The starting design is a 126-residue nanobody that finds no reliable modelled pose on its target, a surface-adhesin E family protein from the Burkholderia cepacia complex.

Target sequence: MSLLSMACLAEGQELFQLSNSGQQQRYLDVDSVKRLEDEQVDFAIRQISSRGYRPATASERVAISATEYVVDCRRNRWKSVKIRYITDEGKDVGHADVPAPDRTWNDIAPGGELETVRNKLCATG

Starting nanobody: QVQLQESGGGLVQAGGSLRLSCAASERISRFSNFGWFRQGPGKEREFAAAIFIIDGGTYYADSVKGRFTISRDNDKNTVYLQMNSLKPDDTAVYYCAANRQFEHDQFDQEEEYDYWGQGTQVTVSS

Predicted complex (target, then binder):
């Protein structure tokens, strides 16, 4: 049993892996899923980076971010809402909000990870 | 079909300045980040600067820190690279690149960029 697996279980979050490029891992945060009106779904994707970095709006270097998205299941599109920055100890150290005029819809690309999320969250069969 | 078009390159004497522009065919708010890469004669293409659109964070290669500034103008759908105190070693073709996925911490890896311009030549004479 790895220490990383024990730490994830201790935090109580259910995560679904979307990608692993060796330098970063991306997960759908299953516990974050909220179903909205008009066939839309709000959720977070967590990114874990092996290098770490310091965003302009974070007070410390971070290894983890959580980005909030909305997927429109009916029209097959997505948008981003905000991002939170988290240290490897789990401390919330900053955020940035996408300004309302910039929360525009993007088509979901075939073969991308948002297609995987749409397939998981929009199809209940 | 996203198009990125660089402009502002040219010939300048050492110690001079240039400002490069990267015009996007869409609102830049639809991208997560923009980067500038450069390829000098006989060299591999290398990272110069990046900007994350959502939070305005900027990042620079060590070789250009303090001399180059990346910025944006959302109303004009344009990203800029202000280059000051230019040296002959800055001679290169400069490329604008962009990603659509949010939160790339691999901003200095050219393989992570989905869209590329055709490049603009900067030549710094001694």
């Amino acid at each position: 049993m790895s220490l990383l697996s024990m730490a994830c279980l201790a935090e109580g979050q259910e995560l679904f892996q979307l990608s692993n490029s060796g330098q970063q891992q991306r997960y759908l945060d299953v516990d974050s899923v909220k179903r909205l009106e008009d066939e839309q779904v709000d959720f977070a994707i967590r990114q874990i980076s092996s290098r770490g970095y310091r965003p302009a709006t974070a007070s410390e270097r971070v290894a983890i971010s959580a980005t909030e998205y909305v997927v429109d299941c009916r029209r097959n599109r997505w948008k981003s809402v905000k991002i939170r920055y988290i240290t490897d100890e789990g401390k919330d150290v900053g955020h940035a909000d996408v300004p309302a005029p910039d929360r525009t819809w993007n088509d979901i690309a075939p073969g991308g990870e948002l297609e995987t999320v749409r397939n998981k969250l929009c199809a209940t069969g | 079909q996203v198009q990125l078009q660089e402009s502002g390159g040219g010939l300048v004497q050492a110690g001079g300045s240039l400002r490069l522009s990267c015009a996007a065919s869409e609102r830049i708010s639809r991208f997560s980040n923009f980067g500038w890469f450069r390829q000098g004669p006989g060299k591999e293409r290398e990272f110069a600067a990046a900007i994350f659109i959502i939070d305005g964070g900027t990042y620079y290669a060590d070789s250009v820190k303090g001399r180059f500034t990346i910025s944006r103008d959302n109303d004009k759908n344009t990203v800029y690279l202000q280059m000051n105190s230019l040296k002959p070693d800055d001679t290169a073709v400069y490329y604008c690149a962009a990603n659509r996925q949010f939160e790339h911490d691999q901003f200095d890896q050219e393989e992570e960029y989905d869209y590329w311009g055709q490049g603009t030549q900067v030549t710094v004479s001694s």

All structures and binding effects described here are computational predictions, not measurements. Residues are numbered sequentially along each chain, not by an antibody scheme. Each variant is made from, and compared with, the current lead, initially the starting design.

The first variant, F102->W, enlarges an aromatic residue in the binder's CDR3 that has no assignable partner. The replacement is computed to be neutral and is not kept. The pose stays uncertain, so the fit of the larger ring cannot be judged.

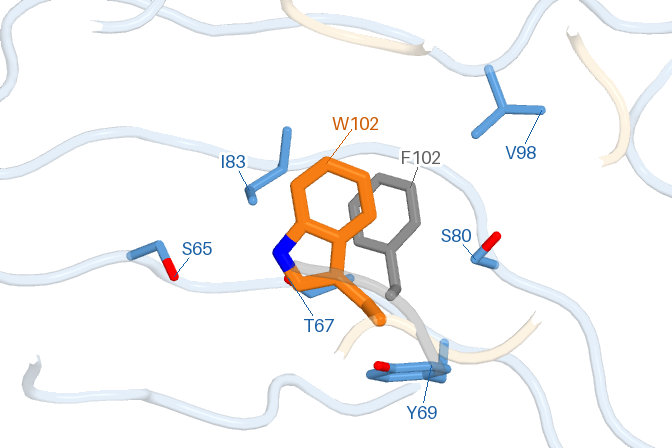
F102->W near target Y69, S80 and I83, with the old side chain gray, the new one orange and target residues blue. Only one of the repeated predictions is pictured each time, with dashes for its possible hydrogen bonds; the description keeps to bonds found in a majority of the models.

R27->Q + D105->E removes a positive charge from CDR1 and lengthens an acid in CDR3, neither with defined contacts. The pair is computed to be unfavorable. No dependable pose emerges to explain why.

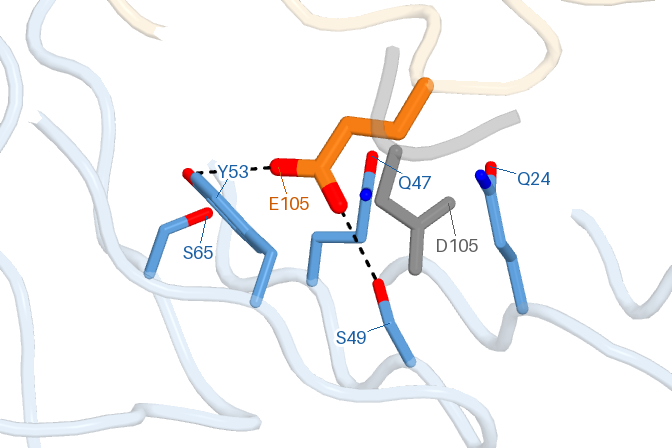
D105->E with target Q24, Q47, S49 and Y53.

R27->T + S29->D makes CDR1 more negative at two positions whose partners are unknown. The computed effect is unfavorable. The shift in charge may contribute, but the binder's placement is too uncertain to say.

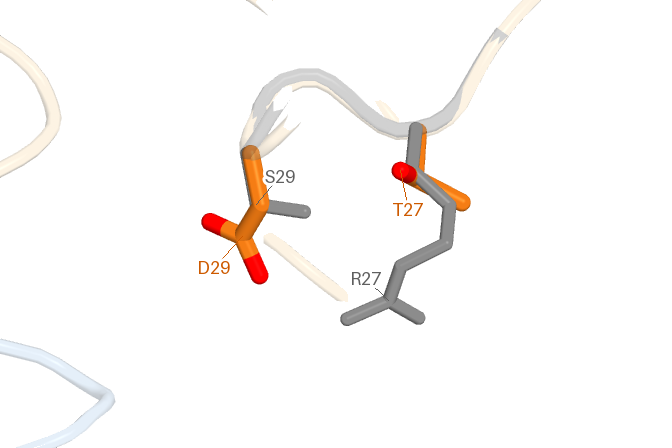
R27->T + S29->D, with the old binder overlaid on the new pose and no target residue near enough to draw.

In Q101->D + D105->E, the still unplaced CDR3 gains one acid and has another extended. This variant is computed to be unfavorable, again without a clear interface. Both variants containing D105->E fare poorly, though neither isolates it.

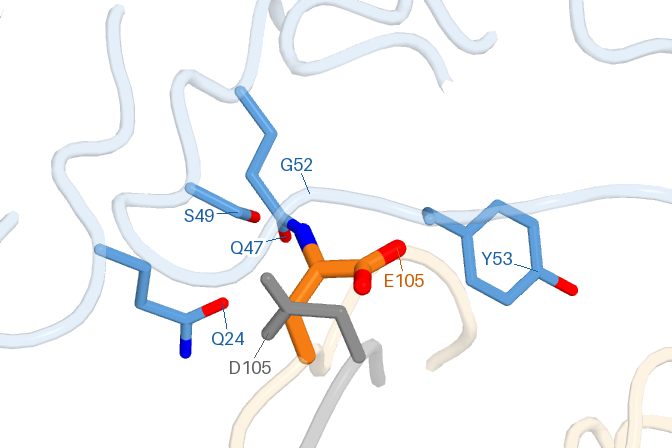
D105->E among target Q24, Q47, S49, G52 and Y53.

S29->H + D55->W puts aromatic rings into CDR1 and CDR2 in place of small polar residues with no established contacts. The prediction is unfavorable, and the added bulk does not settle the pose.

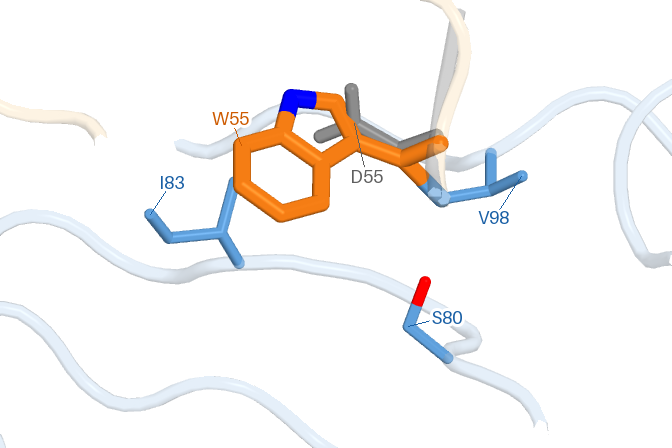
D55->W near target S80, I83 and V98, with the old binder overlaid on the new pose.

R30->Q + D55->V removes a charge from each of those loops, again where no partners can be named. Together the replacements are computed to be unfavorable, for no evident structural reason. The starting design remains the current lead.

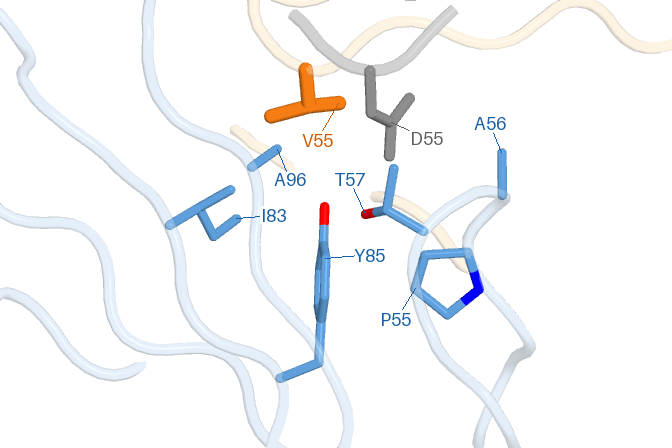
D55->V with target A56, T57, I83 and Y85.

R30->G removes the side chain of that same CDR1 arginine altogether. It is computed to be favorable and becomes the current lead. The binder now takes a defined pose, in which the G30 backbone hydrogen-bonds to target N106. Glycine probably lets the loop approach closely or adopt a backbone shape that arginine resists, an advantage the earlier glutamine would not offer.

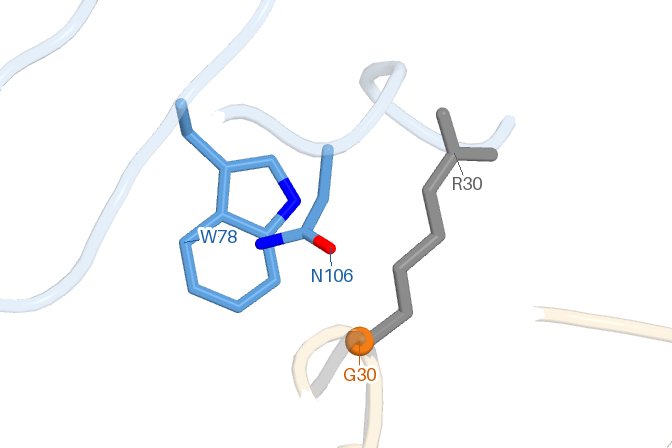
R30->G beside target W78 and N106, with the old binder overlaid on the new pose.

Q101->P + Q106->Y replaces two CDR3 glutamines: Q101 rests against target E113, while Q106 only grazes target Q23 and R51. The combination is computed to be strongly favorable, and both replacements are carried forward. P101 sits against target W78 and L114. Y106 lies along target Q23 and R51, hydrogen-bonding to their backbones and to target S50. Binder F102 gains packing against target I45, Y69 and E113, although binder S29 loses a hydrogen bond to target T104. Proline may stiffen the loop beside a hydrophobic patch while tyrosine fills a more polar site, but their contributions cannot be separated.

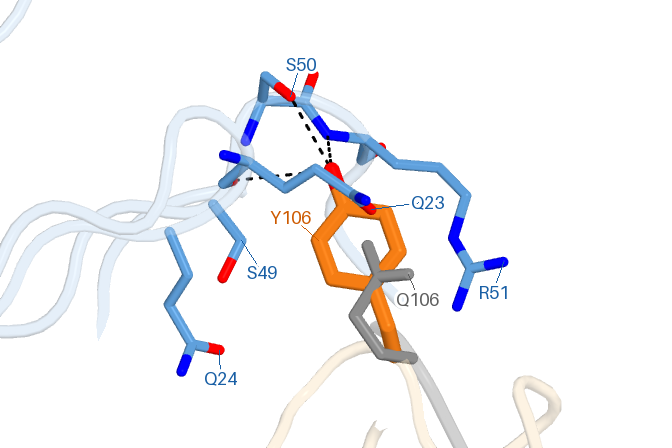
Q106->Y with target Q23, Q24, S49, S50 and R51.

F102->G + Q109->G strips two CDR3 side chains. F102 contacts target R26, I45, Y69, E113, L114 and V117, whereas Q109 just brushes target Q23. The computed outcome is strongly unfavorable. G102 makes only a backbone hydrogen bond to target R26, and G109 has no persistent partner. Binder E103 loses hydrogen bonds to target R26 and Y69, as does binder D105 to target Q24. Emptying the largely hydrophobic site around the ring is the likeliest cause, perhaps compounded by a looser loop.

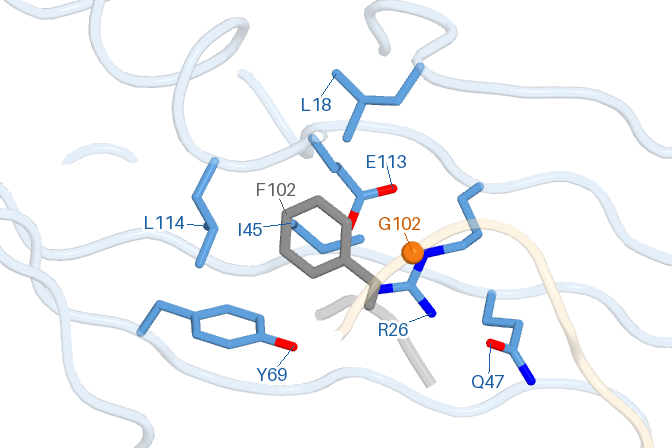
F102->G amid target R26, I45, Y69, E113 and L114.

F102->Y + Y106->K adds a hydroxyl to the ring in that site and substitutes lysine for the tyrosine touching target Q23, S50 and R51. This variant is computed to be strongly unfavorable, and its pose becomes unreliable. A buried hydroxyl could be costly, as could a positive charge beside target R51, but neither idea can be checked against contacts.

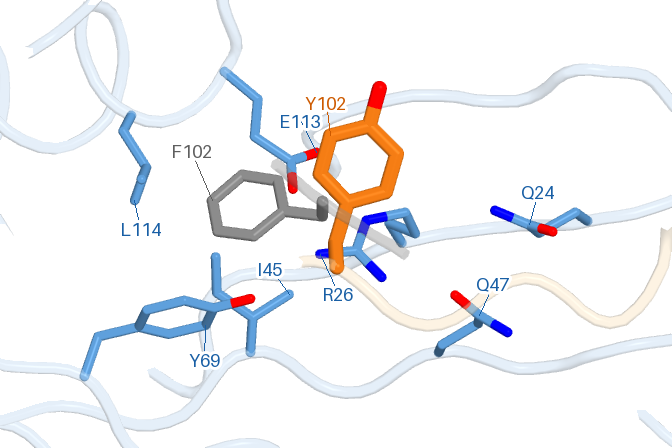
F102->Y with target R26, I45, Q47, Y69 and L114.

E103->N + D105->G removes two acids from CDR3. E103 hydrogen-bonds to target Y69 and, through its backbone, to target R26 and Q47. D105 hydrogen-bonds to target Q24, Q47, S49 and R51 and lies against target S49 and Y53. The pair is computed to be favorable and becomes the current lead. N103 rests against target R26 and hydrogen-bonds to it, while G105 only skims target Q47 and Y53. In CDR2, F52 now reaches target I83 and D55 hydrogen-bonds to target T57. Binder F102 gives up its contact with target R26, and binder Y106 rearranges its hydrogen bonds. Acids are costly to strip of water even when hydrogen-bonded, so smaller neutral residues may let the binder seat better overall.

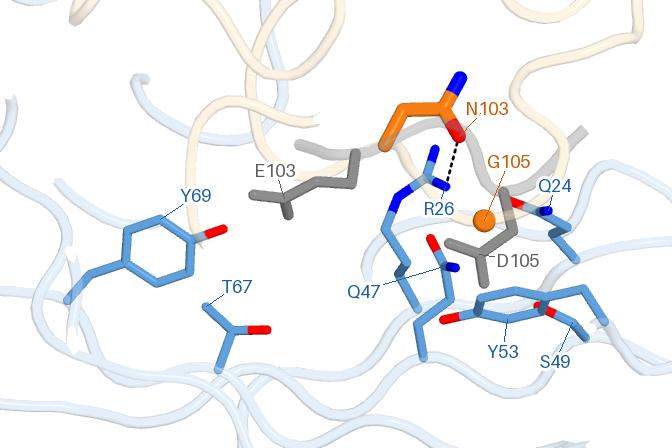
E103->N + D105->G with target R26, Q47, S49, Y53 and Y69.

Y106->L exchanges a ring that lies against target Q23, Q24, S49, R51 and Y53 and hydrogen-bonds to the target backbone at S50, R51 and G52. Leucine is computed to be unfavorable. It retains only the packing against target Q23 and Q24, and CDR2 loses contacts with target T57, S80 and I83. A new hydrogen bond from binder H104 to target Y69 and a salt bridge from binder D108 to target R51 apparently do not compensate. This target loop seems to suit tyrosine's reach, flat face and hydroxyl.

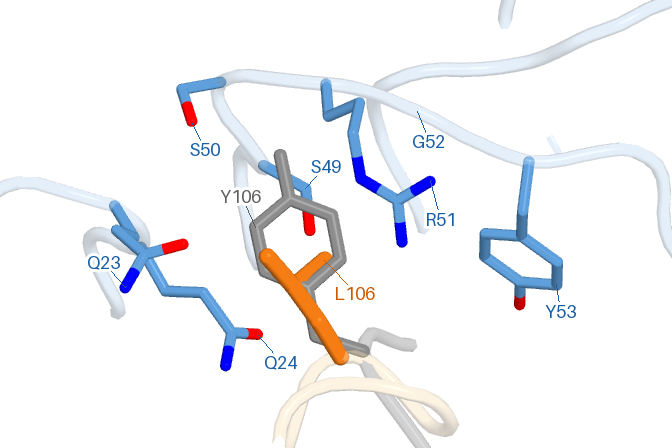
Y106->L beside target Q23, Q24 and S49 through Y53.

G57->S + F102->L alters a CDR2 glycine in faint contact with target A56, and the phenylalanine enclosed by target L18, F43, I45, Y69, E113, L114 and V117. The result is computed to be strongly unfavorable. S57 hydrogen-bonds to the backbone of target A56, but binder Y59 loses its hold on that residue. L102 gains a backbone hydrogen bond to target R26 yet no longer reaches target L18, F43, I45 or V117. An underfilled pocket, a disturbed CDR2 or both could be responsible.

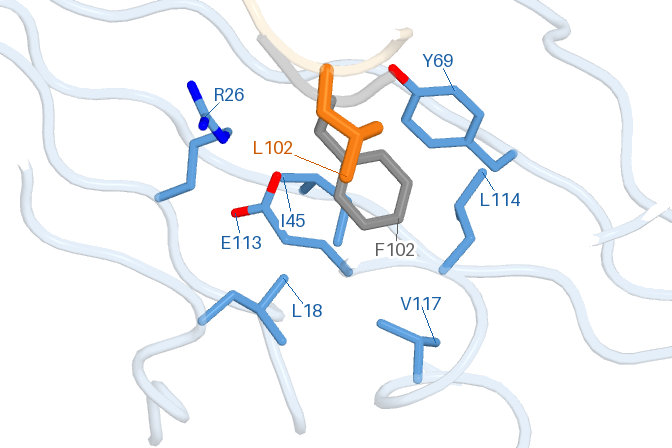
F102->L among target L18, I45, Y69, L114 and V117.

G57->S + Q109->E combines the same replacement beside target A56 with an acid in place of a glutamine that hardly reaches target R51. Here the prediction is strongly unfavorable. S57 again bonds to the target A56 backbone, and E109 merely grazes target Q23. Binder D108 gains a salt bridge to target R51, but CDR2 loses contacts with target T57, S80 and I83, suggesting that this loop has shifted.

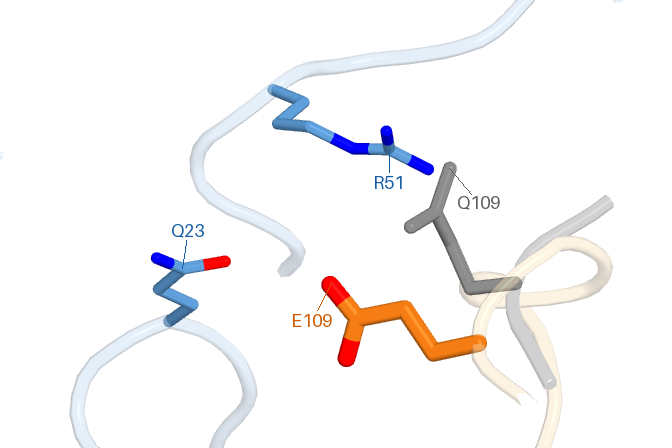
Q109->E with target Q23 and R51.

I54->V + G57->S shortens a CDR2 side chain that nestles against target S80, I83 and V98, and again replaces the glycine near target A56. It is computed to be strongly unfavorable. No trustworthy pose remains, so contacts cannot show what the shorter side chain contributes.

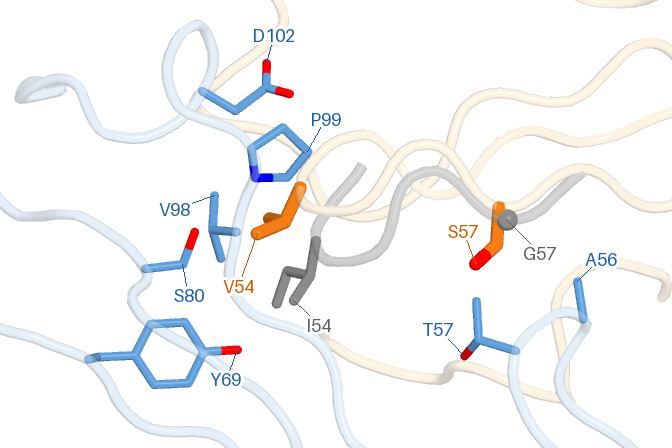
I54->V + G57->S overlaid on the earlier design's pose, with target A56, T57, S80 and V98.

G57->S alone changes only the glycine that skims target A56. By itself, it is computed to be strongly unfavorable. Serine makes its hydrogen bond to the target A56 backbone, and CDR3 gains others, but binder D55 leaves target T57 and binder S29 loses its backbone bond to target N106. Glycine probably permits a turn or close approach that serine disturbs. This replacement could account for the three preceding outcomes, leaving the individual effects of F102->L, Q109->E and I54->V unresolved.

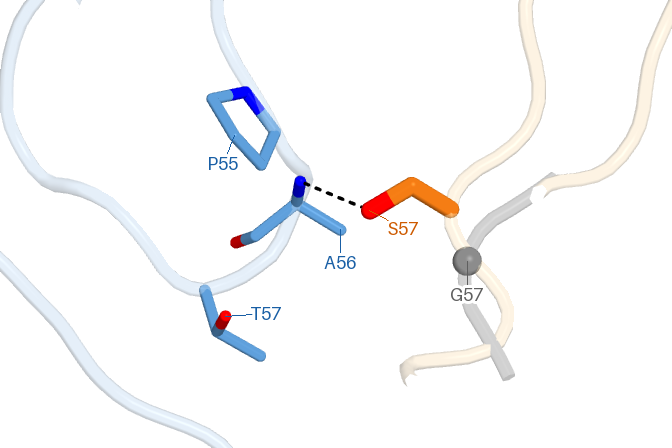
G57->S beside target P55, A56 and T57.

The best design overall carries R30->G + Q101->P + E103->N + D105->G + Q106->Y. Relative to the start it is computed to be strongly favorable, and its interface is modelled with confidence.

Final nanobody: QVQLQESGGGLVQAGGSLRLSCAASERISGFSNFGWFRQGPGKEREFAAAIFIIDGGTYYADSVKGRFTISRDNDKNTVYLQMNSLKPDDTAVYYCAANRPFNHGYFDQEEEYDYWGQGTQVTVSS

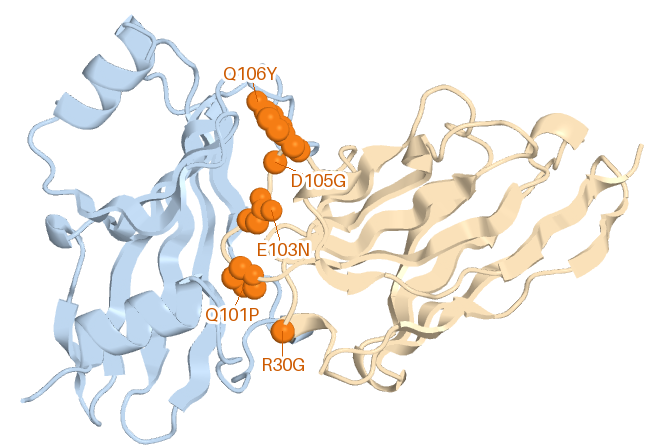
The final complex, with the target pale blue, the binder pale orange and side chains that differ from the start as orange spheres.

For this target, the predictions favor a CDR3 with two aromatic anchors. Phenylalanine at binder position 102 fills the pocket lined by target L18, F43, I45, Y69, L114 and V117, and tyrosine at 106 both packs and hydrogen-bonds along target S49 to Y53. Around them, the favored loop has proline at 101 against target Y69 and W78, asparagine at 103 against target R26, and glycine at 105, although each was introduced as part of a pair.

The other loops supply support. In CDR1, glycine at 30 is favored and joins S29 in bonding to target N106, while R27 bonds to target T104 and W105. In CDR2, hydrophobic F52 and I54 cover target I83, D55 bonds to target T57 and Y85, and Y59 lies on target P55 and A56. The predictions argue against serine at binder position 57 and leucine at 106 and, less directly, against shrinking F102 or keeping both acids at 103 and 105. They do not reward an extra hydrogen bond or salt bridge that comes at the expense of contacts across the other loops.